The starting design was a nanobody (VHH) placed against toxin RelE1 from Devosia, where it lay along a helix and reached onto a neighboring loop and strand.

Target sequence: MPHLAYTDQALRDLQRLRAFLLVKNLRAAARAGETILSYLDALETAPEIGRPLDAKRRELVIPFSNGGYVALYEYLPLENLIVVQSIRHQNEISGG

Starting nanobody sequence: QVQLVESGGGLVQAGGSLRLSCAASGFSISSAWSHWYRQAPGKEREWVAAIHWIGGITHYADSVKGRFTISRDNAKNTVYLQMNSLKPEDTAVYYCNVQQYRGGRRKGDYWGQGTQVTVSA

In silico complex, binder last:
Amino acid sequence: MPHLAYTDQALRDLQRLRAFLLVKNLRAAARAGETILSYLDALETAPEIGRPLDAKRRELVIPFSNGGYVALYEYLPLENLIVVQSIRHQNEISGG
Amino acid sequence: QVQLVESGGGLVQAGGSLRLSCAASGFSISSAWSHWYRQAPGKEREWVAAIHWIGGITHYADSVKGRFTISRDNAKNTVYLQMNSLKPEDTAVYYCNVQQYRGGRRKGDYWGQGTQVTVSA
Repeated sequence: MPHLAYTDQALRDLQRLRAFLLVKNLRAAARAGETILSYLDALETAPEIGRPLDAKRRELVIPFSNGGYVALYEYLPLENLIVVQSIRHQNEISGG
Repeated sequence: QVQLVESGGGLVQAGGSLRLSCAASGFSISSAWSHWYRQAPGKEREWVAAIHWIGGITHYADSVKGRFTISRDNAKNTVYLQMNSLKPEDTAVYYCNVQQYRGGRRKGDYWGQGTQVTVSA
């Protein structure tokens, strides 16, 4: 099974999303966190679950409540590796 | 004791339909990722479809989109795969896989014995 790794950007994104949700609602933050983690974990067993964007990258849509999240990742089968590159709320503009 | 039992496989002509069932016992599918995989002779196991417990959101491999539908019935503790417009390339043993989660972490990973699907030209 491929190894799941995170870039520094993806880790910062997770921290930012958690901080934003905690301002709104502690229970919602916990539920969103569990949902995001369960989707990211699924990449280890179903690396093609995300929709392709180009030759290397895929986009994992993580529905939650009235919106959701989108994780950008690469699946590198020759390296036995999945690299999560960024995570955003569905209504955010990627890349800032 | 956790058990997953698949059924509904068989021989069908190309263009036909089959409905697979995966009955779970010993745990509830209402809090689990439910998947279908398939394995053709001499090939590696291939992911086919998934349904997440929150909202019943579904995901499909490109090779089956528009033809297969994954669903579940929490009252019957059963996951289904409706397979339409079957092709000879769909011939495989189909496996149900159910992954339990708690706090966003996988706590169980269960497999059925598989059910044979054969699609004749």

Residues are numbered sequentially along each chain, not by an antibody scheme. All structures and changes in binding described here were computed, and none was measured.

The binder's Trp33, in CDR1, lay against the target's Tyr39, Ala42 and Ile49. CDR2 touched the target's Thr35, Ser38, Tyr39, Ile49 and Pro63, while CDR3 made polar contacts with its Asp41, Glu44 and Thr45. From the framework, Tyr37 hydrogen-bonded to the backbone of the target's Thr45, and Trp47 covered its Ala46 and Ile49.

The first mutant changed serine 31 to asparagine in CDR1 and isoleucine 57 to tyrosine in CDR2. Ser31 had no lasting target contact, and Ile57 rested on the target's Pro63. Predicted affinity increased greatly, making this the best design so far. Asn31 also stayed clear of the target, Tyr57 kept the proline contact, and the binder's Ile54 left the target's Thr35. Aromatic rings often stack well on proline, but the contacts did not reveal which edit mattered.

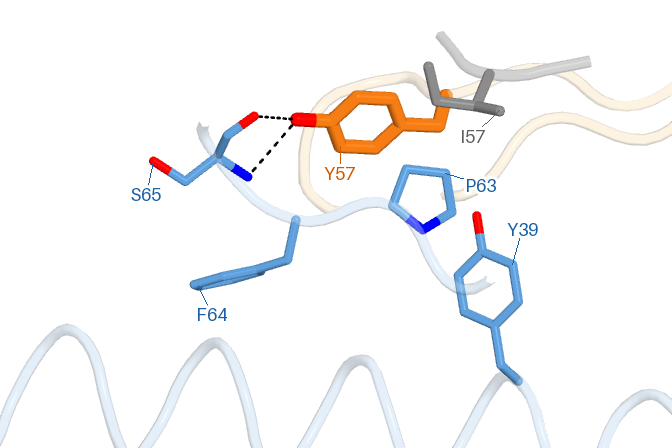
Isoleucine 57 to tyrosine near the target's Tyr39, Pro63 and Phe64, with the old side chain gray, the new one orange and target residues blue. Each close-up shows one of several predicted models, with close polar atoms joined by dashes; only those that persist from model to model count as bonds in the text.

With both edits carried forward, the next mutant changed histidine 52 to threonine, tyrosine 57 to methionine and histidine 59 to isoleucine, all in CDR2. His52 had hydrogen-bonded to the target's Ser38, His59 to its Tyr39, and Tyr57 had covered its Pro63. The calculation strongly disfavored the combination and gave no reliable pose. Losing both histidines' hydrogen bonds may have contributed.

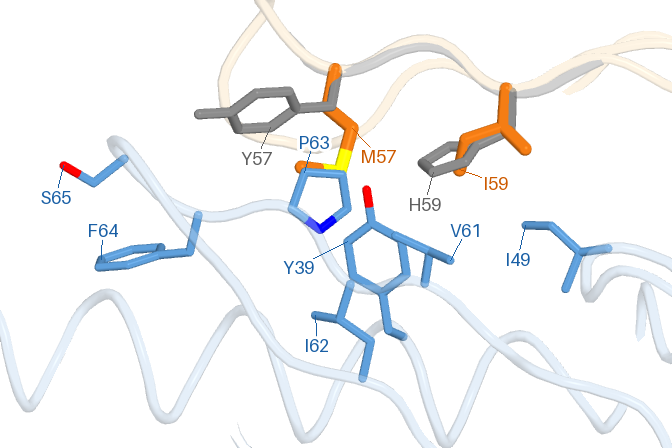
Tyrosine 57 to methionine and histidine 59 to isoleucine, overlaid on the earlier pose near the target's Tyr39, Ile49 and Pro63.

Tyrosine 57 to leucine was then paired with tyrosine 101 to arginine. Tyr57 sat on the target's Pro63, while Tyr101, in CDR3, lay over its Ser38 and Asp41 and hydrogen-bonded to the aspartate. The pair was predicted to be very damaging, and the binder's placement became uncertain. Arginine could in principle pair with Asp41, but may have been a poor substitute for a flat ring against the helix.

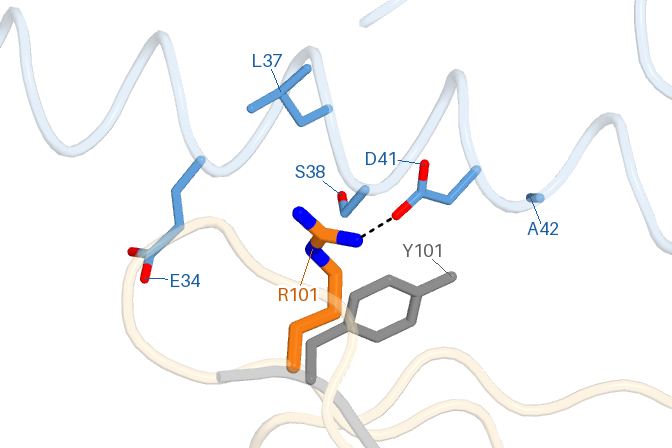
Tyrosine 101 to arginine beside the target's Ser38, Asp41 and Ala42.

Another mutant combined tyrosine 57 to aspartate, glycine 104 to leucine and arginine 106 to leucine. Tyr57 covered the target's Pro63; in CDR3, Gly104 grazed its Glu34, Leu37 and Ser38, and Arg106 formed salt bridges with its Asp41 and Glu44. Predicted affinity fell sharply, with no dependable pose. Removing a positive charge while adding a negative one plausibly suited this acidic site badly.

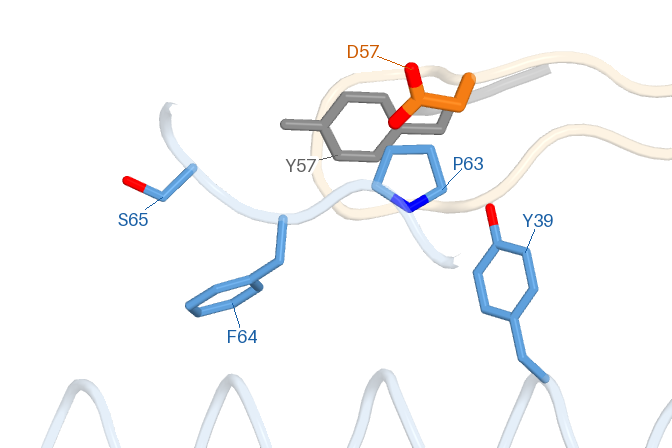
Tyrosine 57 to aspartate near the target's Tyr39, Pro63 and Phe64.

Arginine 106 to glutamine altered only the residue paired with the target's Asp41 and Glu44. This edit was expected to hurt badly. Gln106 held no stable contact, suggesting that a shorter, neutral side chain could not replace the salt bridges.

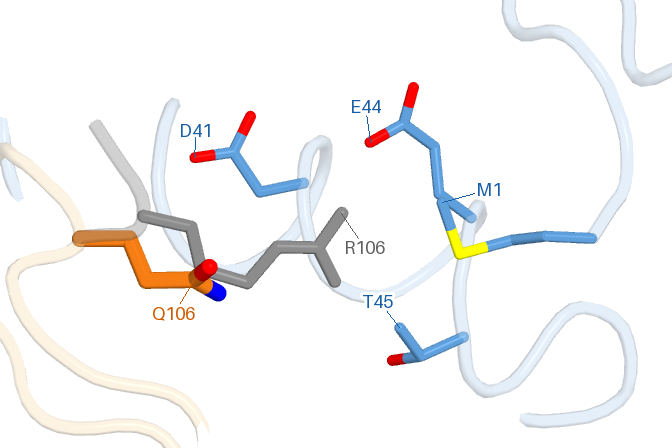
Arginine 106 to glutamine near the target's Asp41, Glu44 and Thr45.

Glycine 104 to leucine and arginine 106 to leucine returned, now with tyrosine 57 to phenylalanine. The old residues had, respectively, skimmed the target's helix, paired with its Asp41 and Glu44, and covered its Pro63. The mutant was heavily disfavored by the calculation, which could not place it with confidence. Phenylalanine preserved the ring at 57, so suspicion fell mainly on the CDR3 edits.

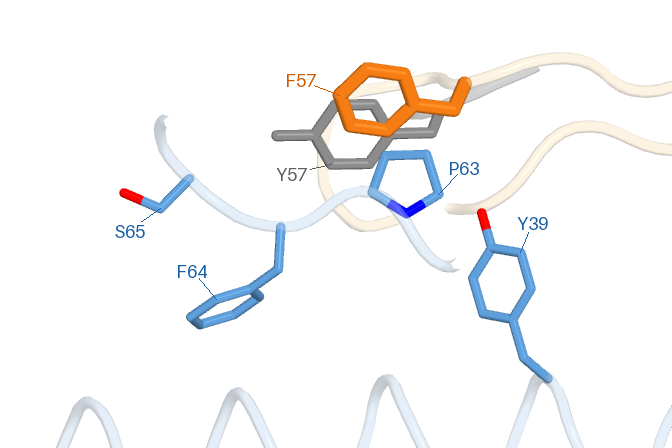
Tyrosine 57 to phenylalanine near the target's Tyr39, Pro63 and Phe64.

Arginine 106 to phenylalanine put a ring in place of the charge facing the target's Asp41 and Glu44. A large decrease in predicted affinity followed, and no trustworthy pose emerged. Hydrophobic bulk apparently offered those carboxylates little.

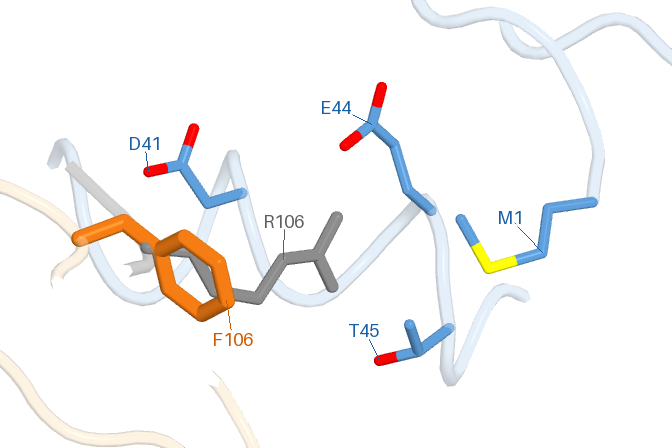
Arginine 106 to phenylalanine near the target's Asp41, Glu44 and Thr45.

Next came isoleucine 54 to glycine with tyrosine 101 to leucine. Ile54, in CDR2, brushed the target's Arg31, Glu34 and Thr35, while Tyr101 lay on its Ser38 and hydrogen-bonded to its Asp41. The edits were predicted to be damaging. Gly54 made no lasting contact, and Leu101 only grazed Ser38. Losing the hold on Asp41 was a likely cost, though the glycine may have shared the blame.

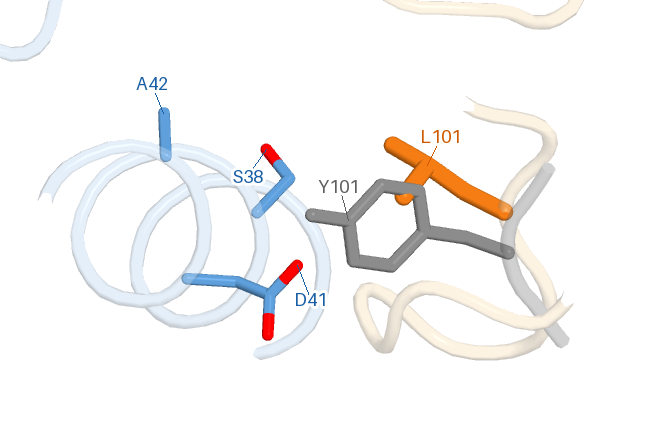
Tyrosine 101 to leucine beside the target's Ser38, Asp41 and Ala42.

Alanine 50 to valine and glycine 104 to tryptophan enlarged two small residues. Ala50, in CDR2, had just reached the target's Ile49, and Gly104 its Glu34, Leu37 and Ser38. The calculation strongly disfavored this mutant and left its pose unresolved. Either site may have lacked room, since a light contact need not mean there is a cavity to fill.

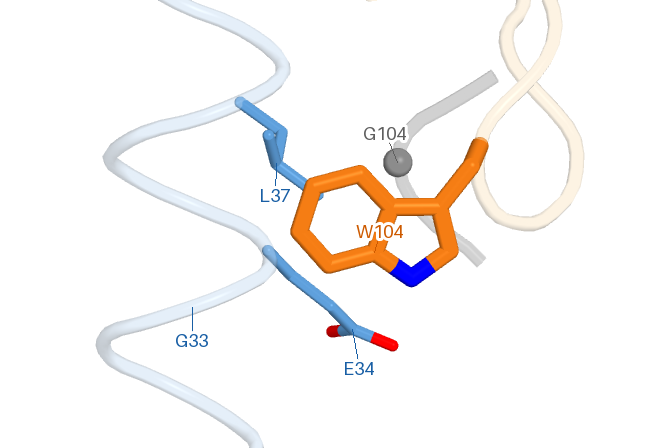
Glycine 104 to tryptophan, overlaid on the earlier pose near the target's Gly33, Glu34 and Leu37.

Tryptophan 53 to tyrosine changed a CDR2 ring that rested on the target's Ser38. The edit was predicted to be advantageous and joined the best design so far. Tyr53 kept that contact while also lying against the target's Glu34 and hydrogen-bonding to it, and the binder's Ile54 settled against Glu34 too. The hydroxyl probably helped by reaching a polar partner that tryptophan had missed.

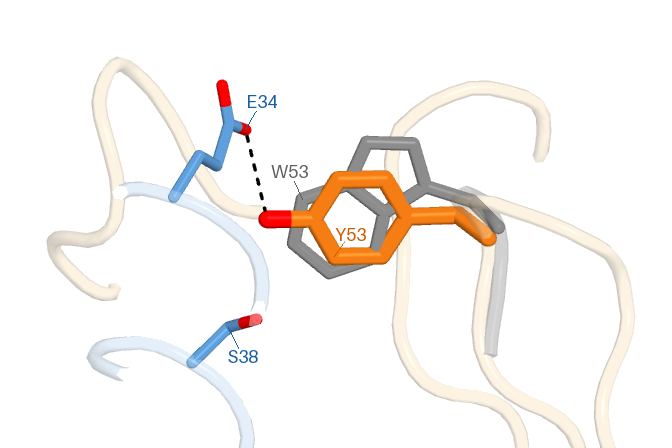
Tryptophan 53 to tyrosine beside the target's Glu34 and Ser38.

Histidine 59 to isoleucine was then tried alone. His59 had touched the target's Tyr39, Ile49 and Pro63, with a hydrogen bond to the tyrosine. Predicted affinity decreased. Ile59 retained only Ile49, and although the binder's Tyr57 gained contact with Tyr39, its Trp33 and His52 lost some packing. Even beside a largely hydrophobic patch, a ring able to hydrogen-bond seemed the better fit.

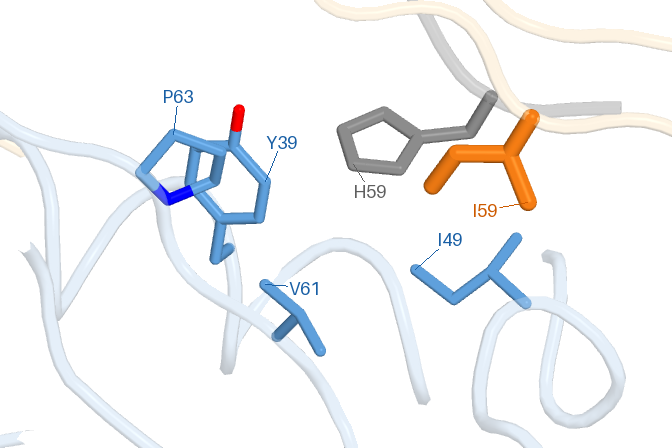
Histidine 59 to isoleucine among the target's Tyr39, Ile49, Val61 and Pro63.

Arginine 106 to asparagine placed a short amide where the salt bridges to the target's Asp41 and Glu44 had been. It was predicted to be severely damaging. Asn106 scarcely reached Asp41, again pointing to a need for charge and length.

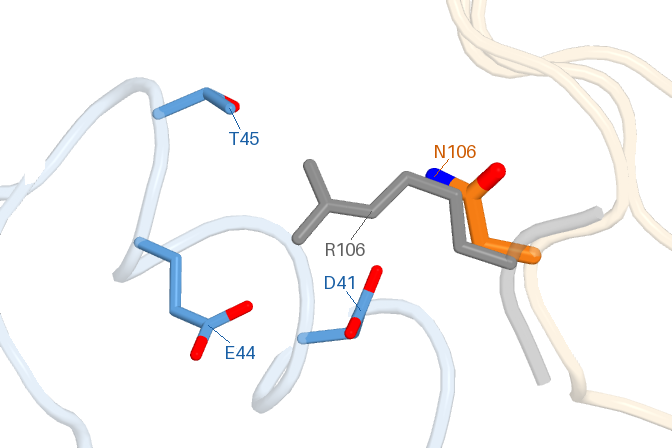
Arginine 106 to asparagine near the target's Asp41, Glu44 and Thr45.

Aspartate 109 to serine altered a CDR3 residue with no regular target contact. The edit was predicted to be tolerated, leaving affinity about the same, and was not kept. Ser109 was no more engaged, which probably explained the indifference.

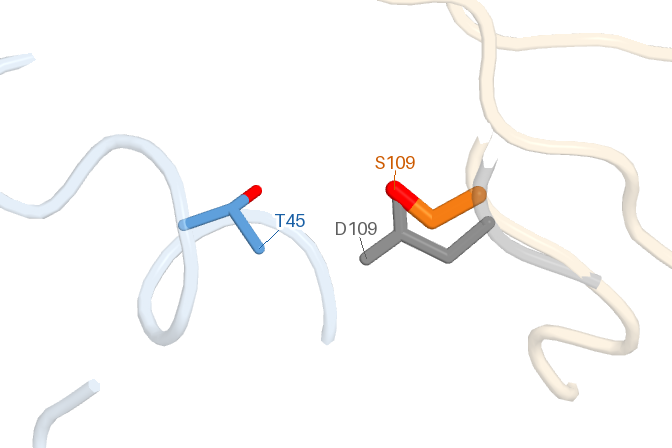
Aspartate 109 to serine, shown with the target's Thr45.

A further CDR3 mutant combined glutamine 99 to proline, glycine 104 to arginine and arginine 106 to asparagine. Gln99 had hydrogen-bonded to the target's Thr45, Gly104 had skimmed its helix, and Arg106 had paired with its Asp41 and Glu44. The set was expected to hurt. Pro99, Arg104 and Asn106 lay against the target's Thr45, Leu37 and Met1, respectively. The binder's His35 gained a hydrogen bond to Thr45 and its Tyr101 one to the Asp41 backbone, but Tyr53 let go of Glu34. These gains apparently offset the losses only in part, and the new arginine did not restore the salt bridges.

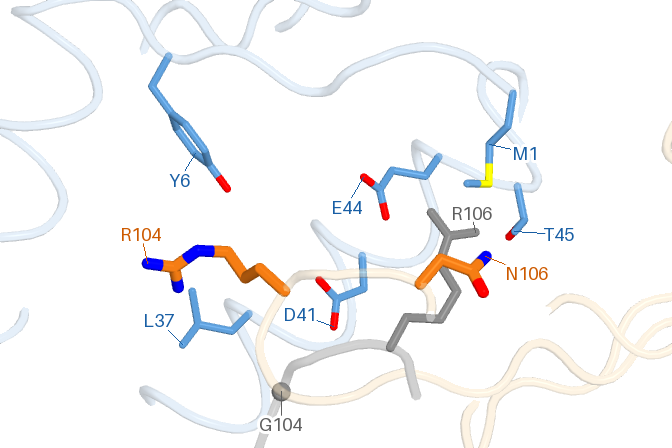
Arginine 106 to asparagine and glycine 104 to arginine near the target's Met1, Leu37, Asp41 and Glu44, with the old binder overlaid on the new pose.

The following mutant changed tryptophan 33 to phenylalanine, tyrosine 57 to alanine and lysine 107 to isoleucine. Trp33 had covered the target's Ser38, Tyr39, Ala42 and Ile49 and hydrogen-bonded to the Ser38 backbone. Tyr57 had touched the target's Pro63 and bonded to its Ser65 backbone, while Lys107, in CDR3, had no consistent contact. The calculation favored the trio, which gave the new best design so far. Phe33 kept Tyr39, Ala42 and Ile49, Ala57 still met Pro63, and Ile107 remained unengaged. The binder's Tyr101 now bonded to the Ser38 backbone, perhaps given room by the smaller ring at 33. No single edit could be credited, but a ring at 57 was evidently dispensable here.

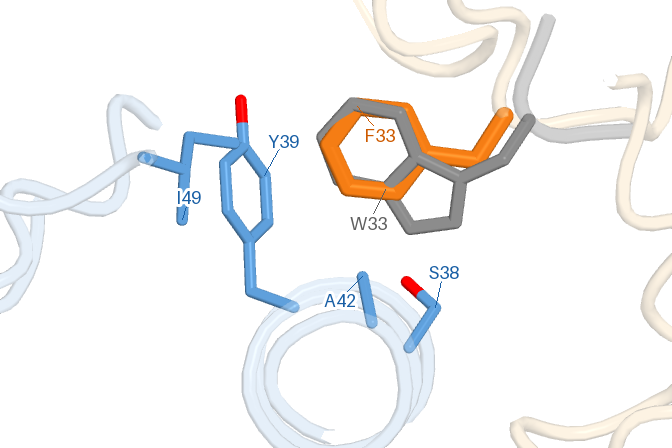
Tryptophan 33 to phenylalanine among the target's Ser38, Tyr39, Ala42 and Ile49.

On that background, glycine 104 to phenylalanine was tested alone, where glycine lightly touched the target's Glu34, Leu37 and Ser38. It lowered predicted affinity. Phe104 lay against the target's Gly33, Glu34 and Leu37, but Phe33 shifted from Ile49 toward Ser38, Tyr101 lost its backbone hydrogen bond, and Arg106 lost its packing on Asp41. The added bulk seemed to disturb more valuable contacts.

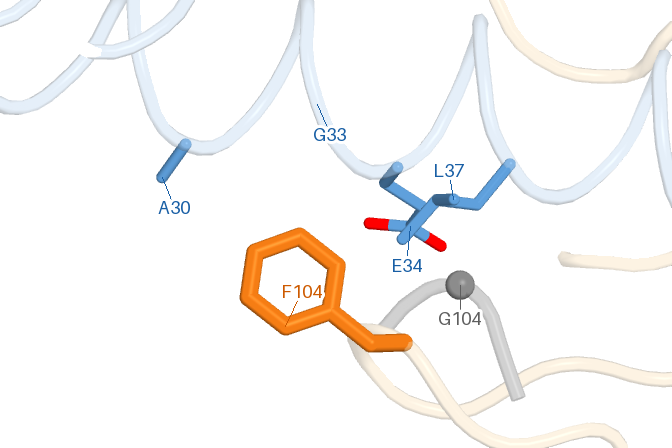
Glycine 104 to phenylalanine beside the target's Gly33, Glu34 and Leu37.

Tyrosine 53 to leucine was paired with glycine 104 to arginine. Tyr53 had hydrogen-bonded to the target's Glu34, which Gly104 also grazed. Together the edits were expected to hurt greatly, and no credible pose was found. Leucine could not make that bond, and arginine may have crowded the helix.

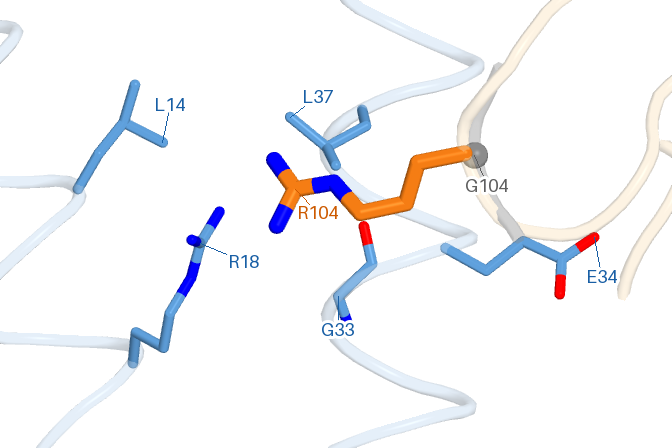
Glycine 104 to arginine, overlaid on the earlier pose near the target's Gly33, Glu34 and Leu37.

Tyrosine 53 to serine kept a hydroxyl but removed the ring lying against the target's Glu34. Predicted affinity dropped steeply. Ser53 had no persistent contact, and the binder's Ile54, His59 and Tyr101 also lost interactions. The ring probably supplied both packing and the reach the hydroxyl needed.

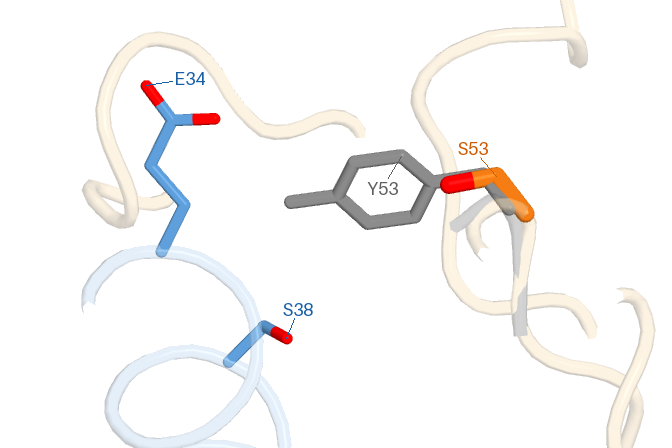
Tyrosine 53 to serine near the target's Glu34 and Ser38.

Phenylalanine 33 to methionine, isoleucine 54 to threonine and glutamine 99 to leucine were made together. Phe33 had covered the target's Tyr39, Ala42 and Ile49, Ile54 had touched its Glu34 and Phe64, and Gln99 had hydrogen-bonded to its Thr45. The mutant was strongly disfavored by the calculation. Met33 lost Ile49, Leu99 met Ala42 and Thr45 without the hydrogen bond, and the binder's Tyr53 left Glu34. Thr54 kept Phe64 and bonded to the target's Thr35, apparently too little to compensate.

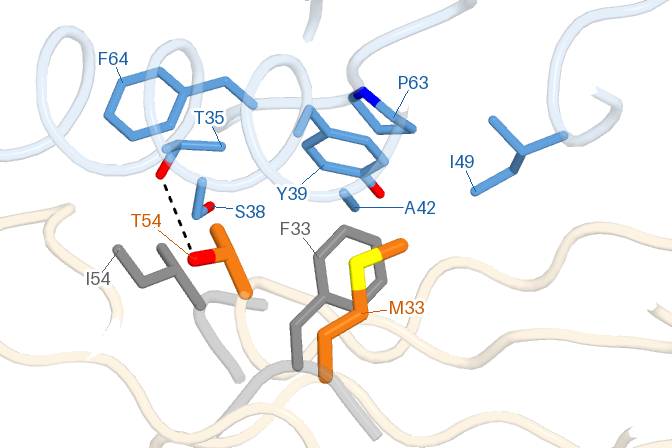
Phenylalanine 33 to methionine and isoleucine 54 to threonine near the target's Thr35, Tyr39, Ile49 and Phe64.

The best design overall carried Asn31, Phe33, Tyr53, Ala57 and Ile107. Its modelled interface was confident, and its predicted affinity was far above that of the start.

Final nanobody sequence: QVQLVESGGGLVQAGGSLRLSCAASGFSISNAFSHWYRQAPGKEREWVAAIHYIGGATHYADSVKGRFTISRDNAKNTVYLQMNSLKPEDTAVYYCNVQQYRGGRRIGDYWGQGTQVTVSA

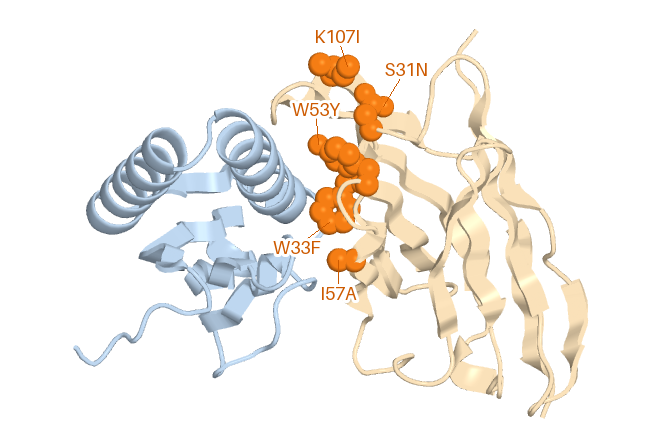
The whole final complex, with the target pale blue, the binder pale orange and side chains that differ from the start as orange spheres.

Against this target, the predictions favored a binder that met the helix's acidic residues with well-placed polar groups: a long, positive arginine at 106 for Asp41 and Glu44, and a tyrosine at 53 for Glu34. They also favored histidine at 59, where it both covered and hydrogen-bonded to the target's Tyr39. Support for the binder's Tyr101 on Asp41, His52 on Ser38, Gln99 on Thr45, Ile54 against Glu34 and Phe64, and an aromatic ring at 33 over Tyr39, Ala42 and Ile49 was less direct, because these were changed only in combination. The framework's Tyr37 and Trp47 stayed in contact but were never varied, and position 57 could be large or small in the right company.

The predictions argued against neutral residues at 106, a short side chain at 53, bulk in place of Gly104, and trading the binder's hydrogen-bonding side chains for purely hydrophobic ones.